# Substitutions in a minibinder against an MmcQ-like protein

The target was an MmcQ-like protein from *Leuconostoc carnosum*.

Target sequence: MIDQIVSSRIKHFQDFGNSLPHAKVYFRDDWQTIYFDLFGKMFGLMTPTVSDKSIITLKVDLESNIELREMYSDVTEGYYANKTHWNSIKLITMALSDQEIEKMIENSYKLVYKNILLSVHKSLTESD

Starting binder: QSSKSREELLKEFAEALMELISEFFEAMRKGEGNPAELFQYMERAENKSADQIRELGISPEKFRKIFLDLFRDQLEDFLAFQ

In silico complex, binder last:
């Protein structure tokens, strides 16, 4: 039961992340984790092995981060990243649907993309 | 005359630069990169974004600054994870 849910989610969320424009989702040997890559910037991390401790860690804005933790016990502070801007979700969760987690993946992607564009815009508008 | 909005041009410009920067660091991570080739990657990014540079009015000096700012940011990440 648990092996099927987690195994299916590991495959599905990799496929979903890879479908996002310019995104690449792959196993990083140096980190021993599945890395969600947008132009070399991290927008997610995911446990590659099947267990009840397997997680996906995604970027969130501060307000959404607090709200999600309050609504769901399966959503905790990000283990592998800045705790104020990242959440970890257990892949065994039954409190969130696949579609809800997909939306969170897409939102993480959008936040990282927005930050890249803001950096370019800032550099363009600097007087020096 | 281009019908693209400034926002769309900025997005395309950013994408072109980040594609070349990420390609550089991917090669380095794989042990296939040559650090001496940095300016070749910058030139390729400039060529790839030539239309956006023209439409946005980006000077050569400003282009180099933006590229190197983005490159430095990525270098800090790369070194932190080595």
């Amino acid at each position: 039961m648990i092996d099927q849910i987690v195994s299916s989610r590991i495959k599905h969320f990799q496929d979903f992340g890879n479908s996002l424009p310019h995104a690449k989702v792959y196993f990083r040997d140096d980190w021993q984790t599945i890395y969600f890559d947008l132009f070399g910037k991290m927008f997610g991390l995911m446990t590659p092995t099947v267990s009840d401790k397997s997680i996906i860690t995604l970027k969130v804005d501060l307000e959404s981060n607090i709200e999600l933790r309050e609504m769901y016990s399966d959503v905790t502070e990000g283990y592998y990243a800045n705790k104020t801007h990242w959440n970890s979700i257990k892949l065994i969760t039954m409190a969130l649907s696949d579609q809800e987690i997909e939306k969170m993946i897409e939102n993480s992607y959008k936040l990282v993309y927005k930050n890249i564009l803001l950096s370019v815009h800032k550099s363009l508008t600097e007087s020096d | 005359q281009s019908s693209k909005s400034r926002e769309e041009l900025l997005k395309e410009f950013a994408e072109a630069l980040m594609e070349l920067i990420s390609e550089f660091f991917e090669a380095m991570r794989k042990g296939e990169g040559n650090p001496a080739e940095l300016f070749q990657y910058m030139e390729r990014a400039e060529n790839k974004s030539a239309d956006q540079i023209r439409e946005l009015g980006i000077s050569p000096e400003k282009f180099r600054k933006i590229f190197l700012d983005l490159f430095r940011d990525q270098l800090e990440d790369f070194l932190a994870f080595q």

All structures and changes in binding described here were computed, not measured.

## Round 1: K11->R

K11->R left the predicted affinity about where it had been. In the binder's first helix, lysine had rested against target Y113 and L117, and arginine did the same. One long, positive side chain apparently served as well as the other, and the starting design remained the template.

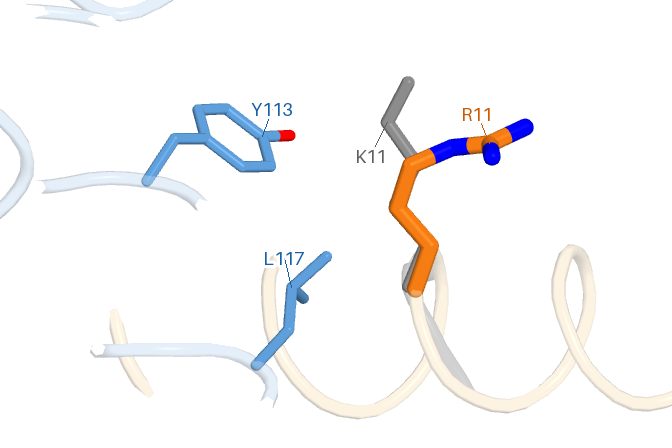
K11->R beside target Y113 and L117, with the old side chain gray, the new one orange and target residues blue. In every panel, a dashed line is a polar contact in that particular model; the text goes by what most predictions agree on, which may be fewer bonds.

## Round 2: K11->I

In the modelled complex, the K11->I variant bound less favorably than the template. Isoleucine still touched target L117 but lost Y113. The shorter, branched side chain probably lacked the reach to cover both, so greater hydrophobicity brought no benefit. Lysine was retained.

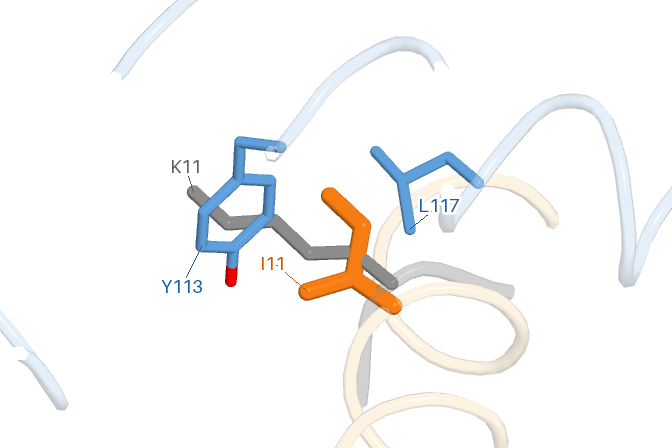
K11->I with target Y113 and L117.

## Round 3: M18->I/L70->A

The prediction for M18->I/L70->A was severely impaired binding. Isoleucine at 18 kept methionine's contacts with target F39 and I116, whereas alanine in the third helix lost leucine's hold on target V120. Binder D73 also lost its salt bridge to target K41. A gap in the hydrophobic packing was a plausible cause, but neither substitution was tested alone. The pair was discarded.

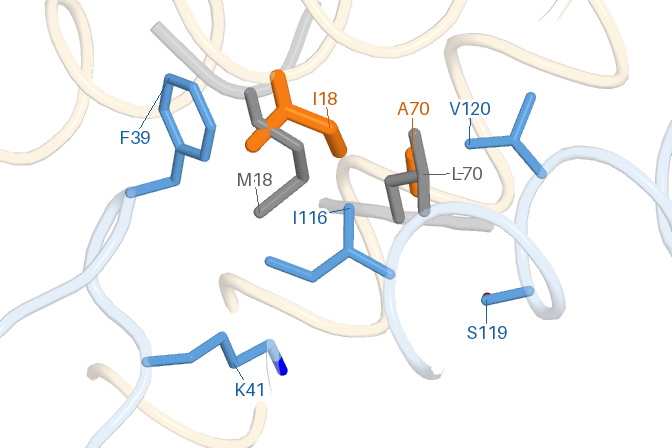
M18->I/L70->A among target F39, K41, I116, S119 and V120.

## Round 4: K11->E

Introducing K11->E brought an improvement in predicted binding. Glutamate lay against target Y113 and L117 just as lysine had, and elsewhere binder K62 gained a salt bridge to target D128. The unbranched stem seemed to preserve the packing, and a negative charge may have suited this lysine-bearing target helix, although no direct charge pairing at position 11 explained the gain. This variant became the template.

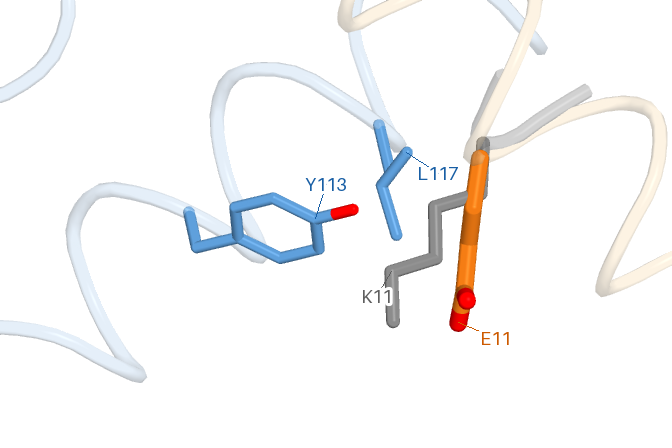
K11->E against target Y113 and L117.

## Round 5: D69->L

With D69->L in place, the binder was expected to bind less well. Aspartate in the third helix had packed against target S123 and hydrogen-bonded to it, despite lying near the like-charged target E126. Leucine removed that charge but only grazed target S119 and S123. A hydrophobic group was probably a poor partner for these serines, and the substitution was dropped.

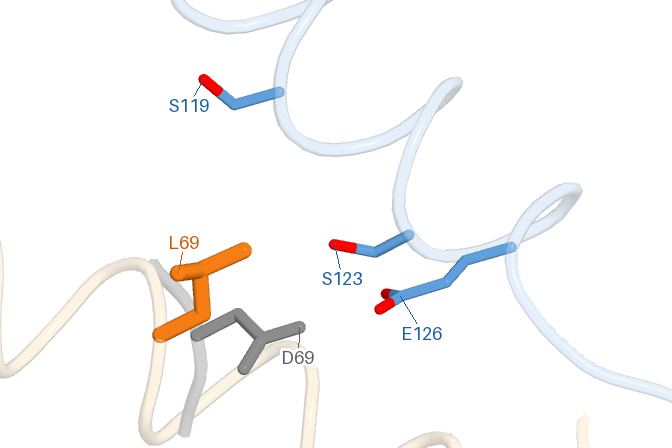
D69->L near target S119, S123 and E126.

## Round 6: I66->V/Q74->S

I66->V/Q74->S raised the predicted affinity. Both positions lay in the third helix. Valine kept isoleucine's contacts with target S123 and L124, while serine gave up glutamine's hydrogen bonds to target K41 and the G40 backbone, remaining only lightly in touch with K41. Binder E19 gained contact with target F39, and binder K65 bonded to the target S123 backbone, though binder D73 lost its salt bridge to target K41.

Smaller side chains may have let the helices settle more closely, but the credit could not be divided between them. Both were carried into the new template.

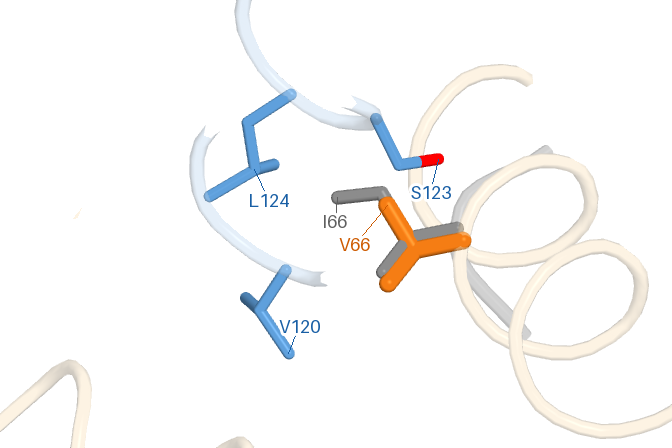
I66->V beside target V120, S123 and L124.

## Round 7: E26->M

Modelled with the target, the E26->M variant bound about as favorably as the template. Glutamate in the first helix had formed a salt bridge with target K24, while methionine lay against target Y26 instead. Either the new packing offset the lost charge pair or neither contributed much. Glutamate stayed.

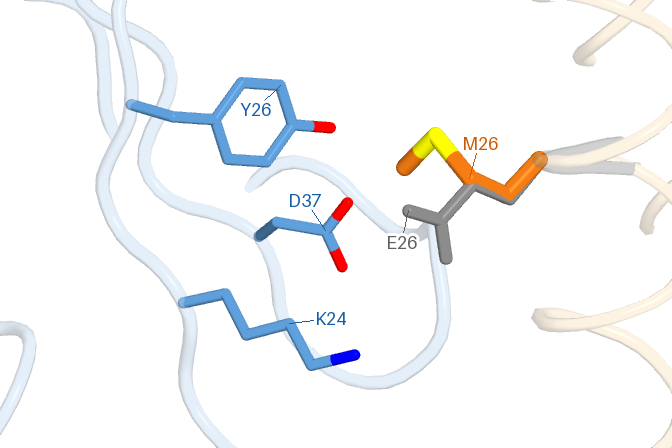
E26->M with target K24, Y26 and D37.

## Round 8: E15->K

For E15->K, the calculation indicated greatly weakened binding. Glutamate in the first helix had nestled among target H22, F39 and Y113, hydrogen-bonding to the histidine and tyrosine. Lysine touched the same rings but made neither bond. The site appeared to need a hydrogen-bond acceptor, a role that lysine's ammonium group could not fill. The substitution was rejected.

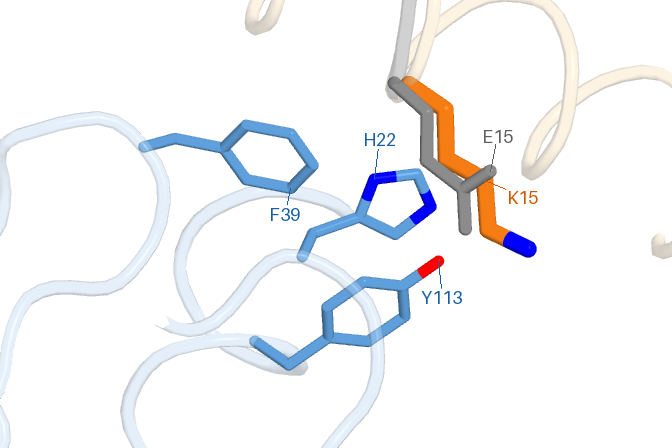
E15->K among target H22, F39 and Y113.

## Round 9: M18->I/E26->D

Making M18->I/E26->D led to a decline in predicted binding. Isoleucine again touched target F39 and I116, but the shorter aspartate lost the salt bridge to target K24 and found no lasting replacement. Binder E15 also slipped off target F39.

Both variants containing I18 had now fared poorly, hinting that flexible methionine fitted better. However, position 26 had also been left without a partner, unlike in round 7, so the cause remained uncertain. The template was unchanged.

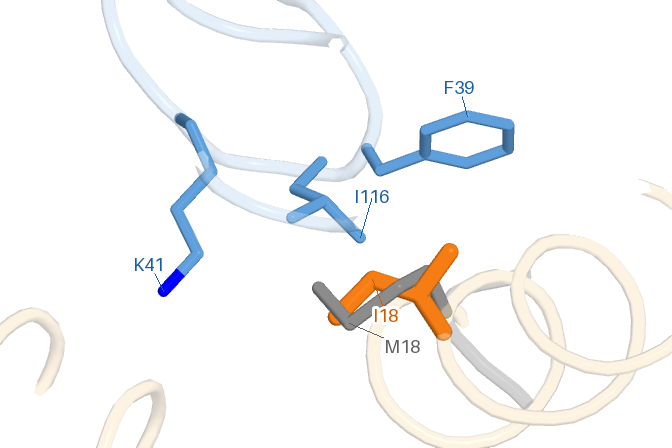
M18->I with target F39, K41 and I116.

## Round 10: K62->Q/S74->F

Carrying K62->Q/S74->F, the binder was expected to bind far worse. Lysine in the third helix had packed against target L124, bonded to the E126 backbone and paired with D128. Glutamine kept only a glancing contact with L124. Phenylalanine at 74 pressed against target F39 and K41, where serine had hardly reached, and binder F81 lost its backbone hydrogen bond to target W31. Lost polar contacts or crowding by the ring could have been responsible, and neither substitution was kept.

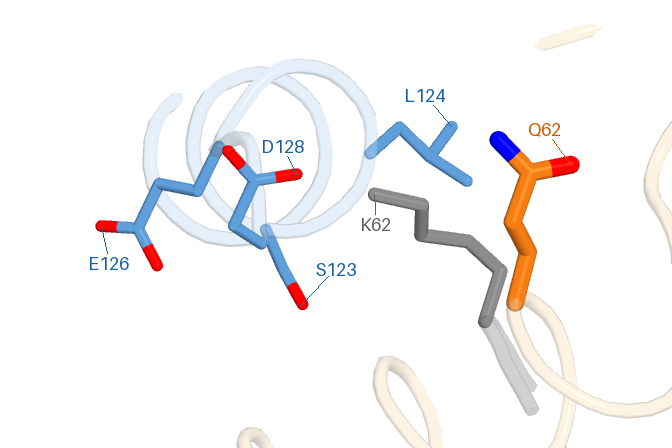
K62->Q near target S123, L124, E126 and D128.

## Round 11: L10->F

L10->F had little effect on predicted affinity. In the template's first helix, leucine touched only target H121, whereas phenylalanine spread across L117, V120, H121 and L124. There was evidently room for a ring, but the contacts did not explain why broader coverage brought no gain. Leucine was retained.

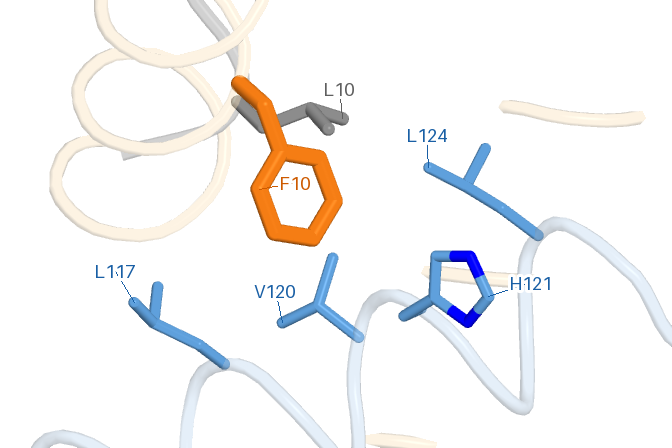
L10->F against target L117, V120, H121 and L124.

## Round 12: E15->L/I58->P

In the computed complex, the E15->L/I58->P variant bound much less favorably than the template. Leucine still met target F39 and Y113 but lost contact with H22 and the hydrogen bonds glutamate had made. Proline, in a binder loop, preserved isoleucine's contact with target L124. The resemblance to round 8 pointed to the missing carboxylate, although proline might also have strained the loop. The pair was set aside.

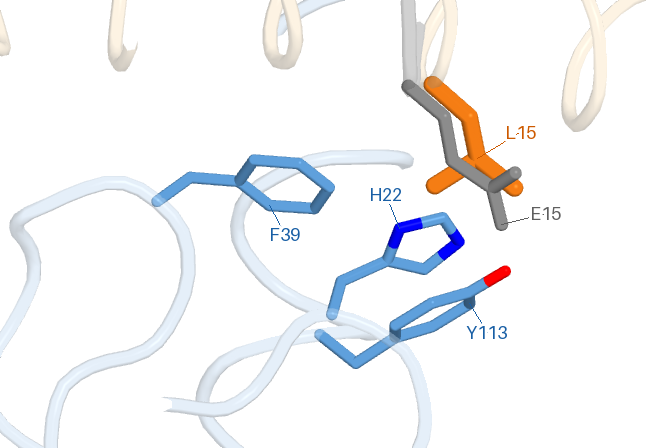
E15->L with target H22, F39 and Y113.

## Round 13: E19->D/D77->E

The prediction for E19->D/D77->E was essentially unaltered binding. Shortening residue 19 reduced its packing against target F39 to a light touch on F39 and H22. Lengthening residue 77, in the third helix, kept the salt bridge to target K41 and added packing against it, along with a hydrogen bond to the target M42 backbone. Gain and loss may have cancelled, and the template stood.

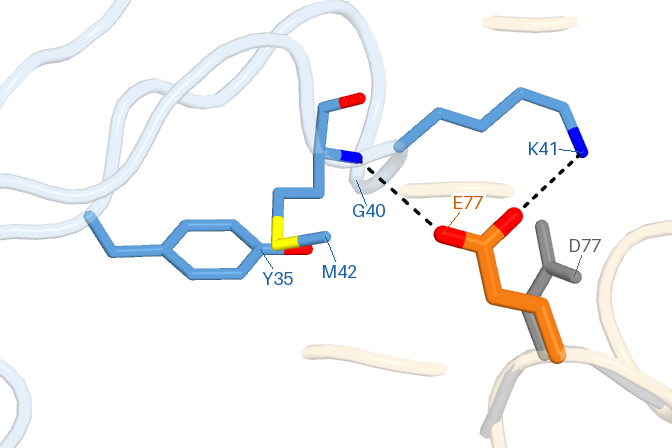
D77->E near target Y35, G40, K41 and M42.

## Round 14: V66->Q

Introducing V66->Q produced a steep decline in predicted binding. Valine had sat against target S123 and L124. Glutamine hydrogen-bonded to S123 and touched V120 but left L124, while binder K65 lost its hydrogen bonds to target S123. The new bond apparently could not compensate for placing a longer, polar group where a compact hydrophobic one had fitted. Valine stayed.

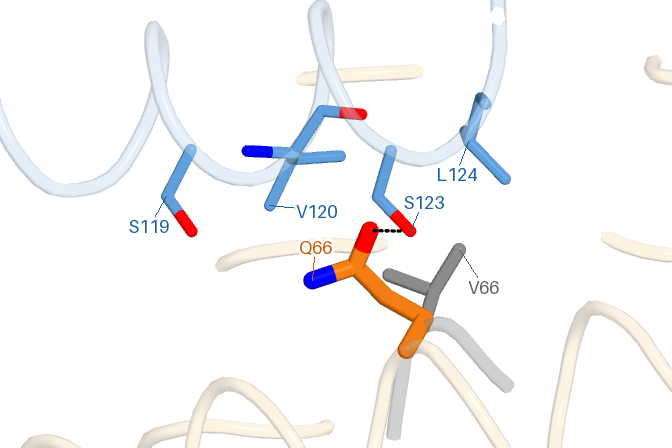
V66->Q among target S119, V120, S123 and L124.

## Round 15: E11->N/R29->K

With E11->N/R29->K, the binder was expected to bind the target less well. Asparagine kept contact with target L117 but lost Y113, as isoleucine had in round 2. Lysine at 29, like arginine, left a positive charge near target R28. The shorter, uncharged residue at 11 was the likelier cause, though it was not tested alone. The pair was discarded.

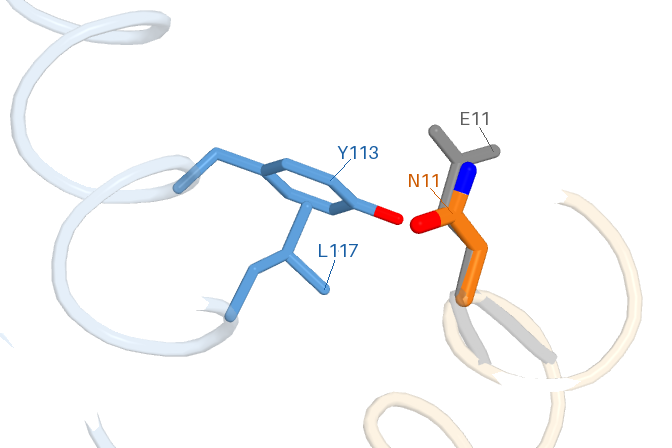
E11->N beside target Y113 and L117.

## Round 16: K62->R/D69->Q

K62->R/D69->Q kept the predicted affinity roughly unchanged. Arginine preserved the contacts with target L124 and the E126 backbone but not the salt bridge to D128. Glutamine at 69 lost aspartate's hydrogen bond and merely brushed target S119 and S123, much as leucine had. Unless arginine masked a cost, polarity at 69 seemed to matter more than that particular bond. Neither substitution was adopted.

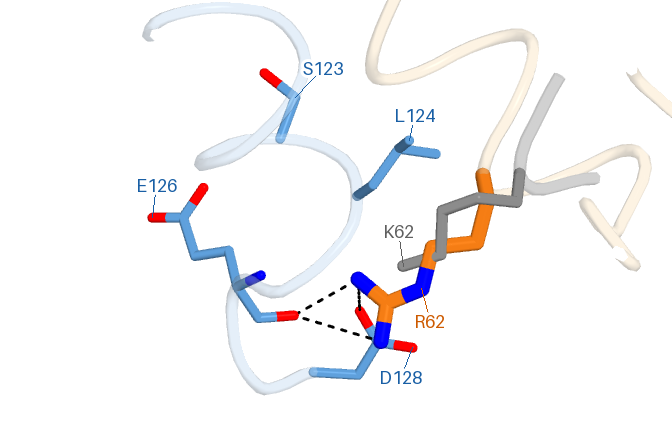
K62->R with target S123, L124, E126 and D128.

## Round 17: K62->Q/F81->N

In the model, the K62->Q/F81->N variant bound about as favorably as the template. Glutamine packed against target L124 without lysine's links to E126 and D128. Near the binder's C-terminus, asparagine kept phenylalanine's packing and backbone hydrogen bond with target W31 and added a backbone bond to target R28.

Because Q62 was tolerated here, F74 became the stronger suspect in round 10, although compensation by N81 could not be excluded. The template was retained.

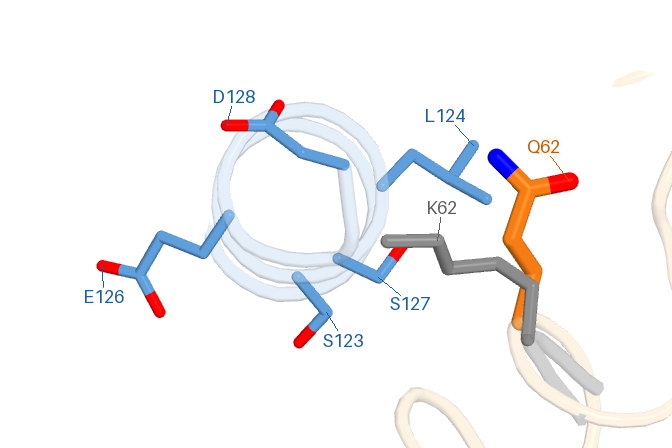
K62->Q near target S123, L124, E126, S127 and D128.

## Round 18: F81->V

For F81->V, the calculation showed no appreciable shift in binding. Valine still lay against target W31, though the backbone hydrogen bond disappeared. Neither that bond nor an aromatic ring seemed essential at this end of the helix, and phenylalanine stayed.

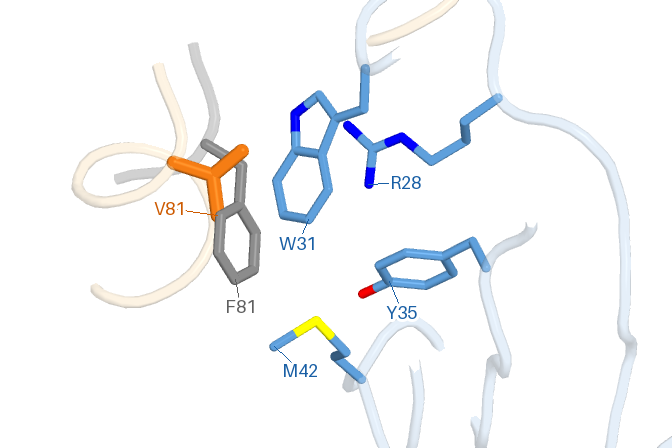
F81->V with target R28, W31, Y35 and M42.

## The resulting design

The best design was the template from round 6, carrying K11->E/I66->V/Q74->S. It was predicted to bind far better than the starting binder, and its interface was modelled with confidence.

Final binder: QSSKSREELLEEFAEALMELISEFFEAMRKGEGNPAELFQYMERAENKSADQIRELGISPEKFRKVFLDLFRDSLEDFLAFQ

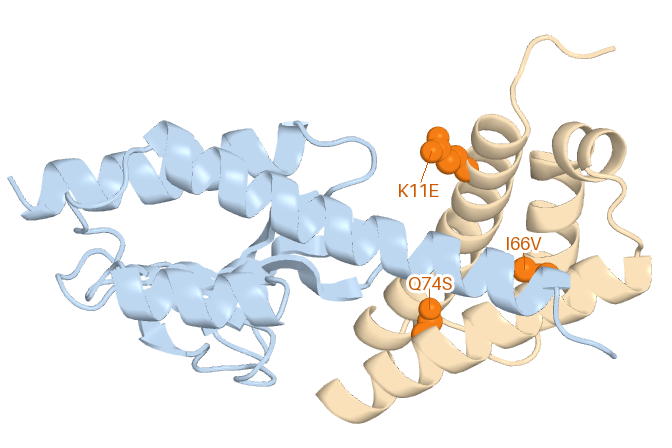
The whole final complex, with the target pale blue, the binder pale orange and side chains that differ from the start as orange spheres.

## What the predictions favored

On the binder's first helix, the predictions favored glutamate at 15, where it could hydrogen-bond to target H22 and Y113 while lying against F39. Both variants that replaced it fared very poorly. Position 11 called for a side chain long enough to span target Y113 and L117, with glutamate preferred to lysine or arginine.

Hydrophobic packing appeared to supply much of the remaining support: binder M18 against target F39 and I116, binder L70 against target V120, and binder V66 against target S123 and L124. Position 66 favored a compact nonpolar residue, while the case for M18 and L70 rested on paired substitutions. More tentatively, position 69 suited a polar residue and position 74 a small one. An acidic residue at 77 paired with target K41 at either length, and positions 10, 26, 62 and 81 tolerated some variation.

The computed outcomes argued against removing the carboxylate at 15, shortening 11, placing glutamine at 66 or leucine at 69 and, less certainly, using isoleucine at 18, alanine at 70 or a bulky ring at 74. Added contacts alone did not reliably improve predicted binding, and matching each side chain's size and polarity to its site seemed to matter more.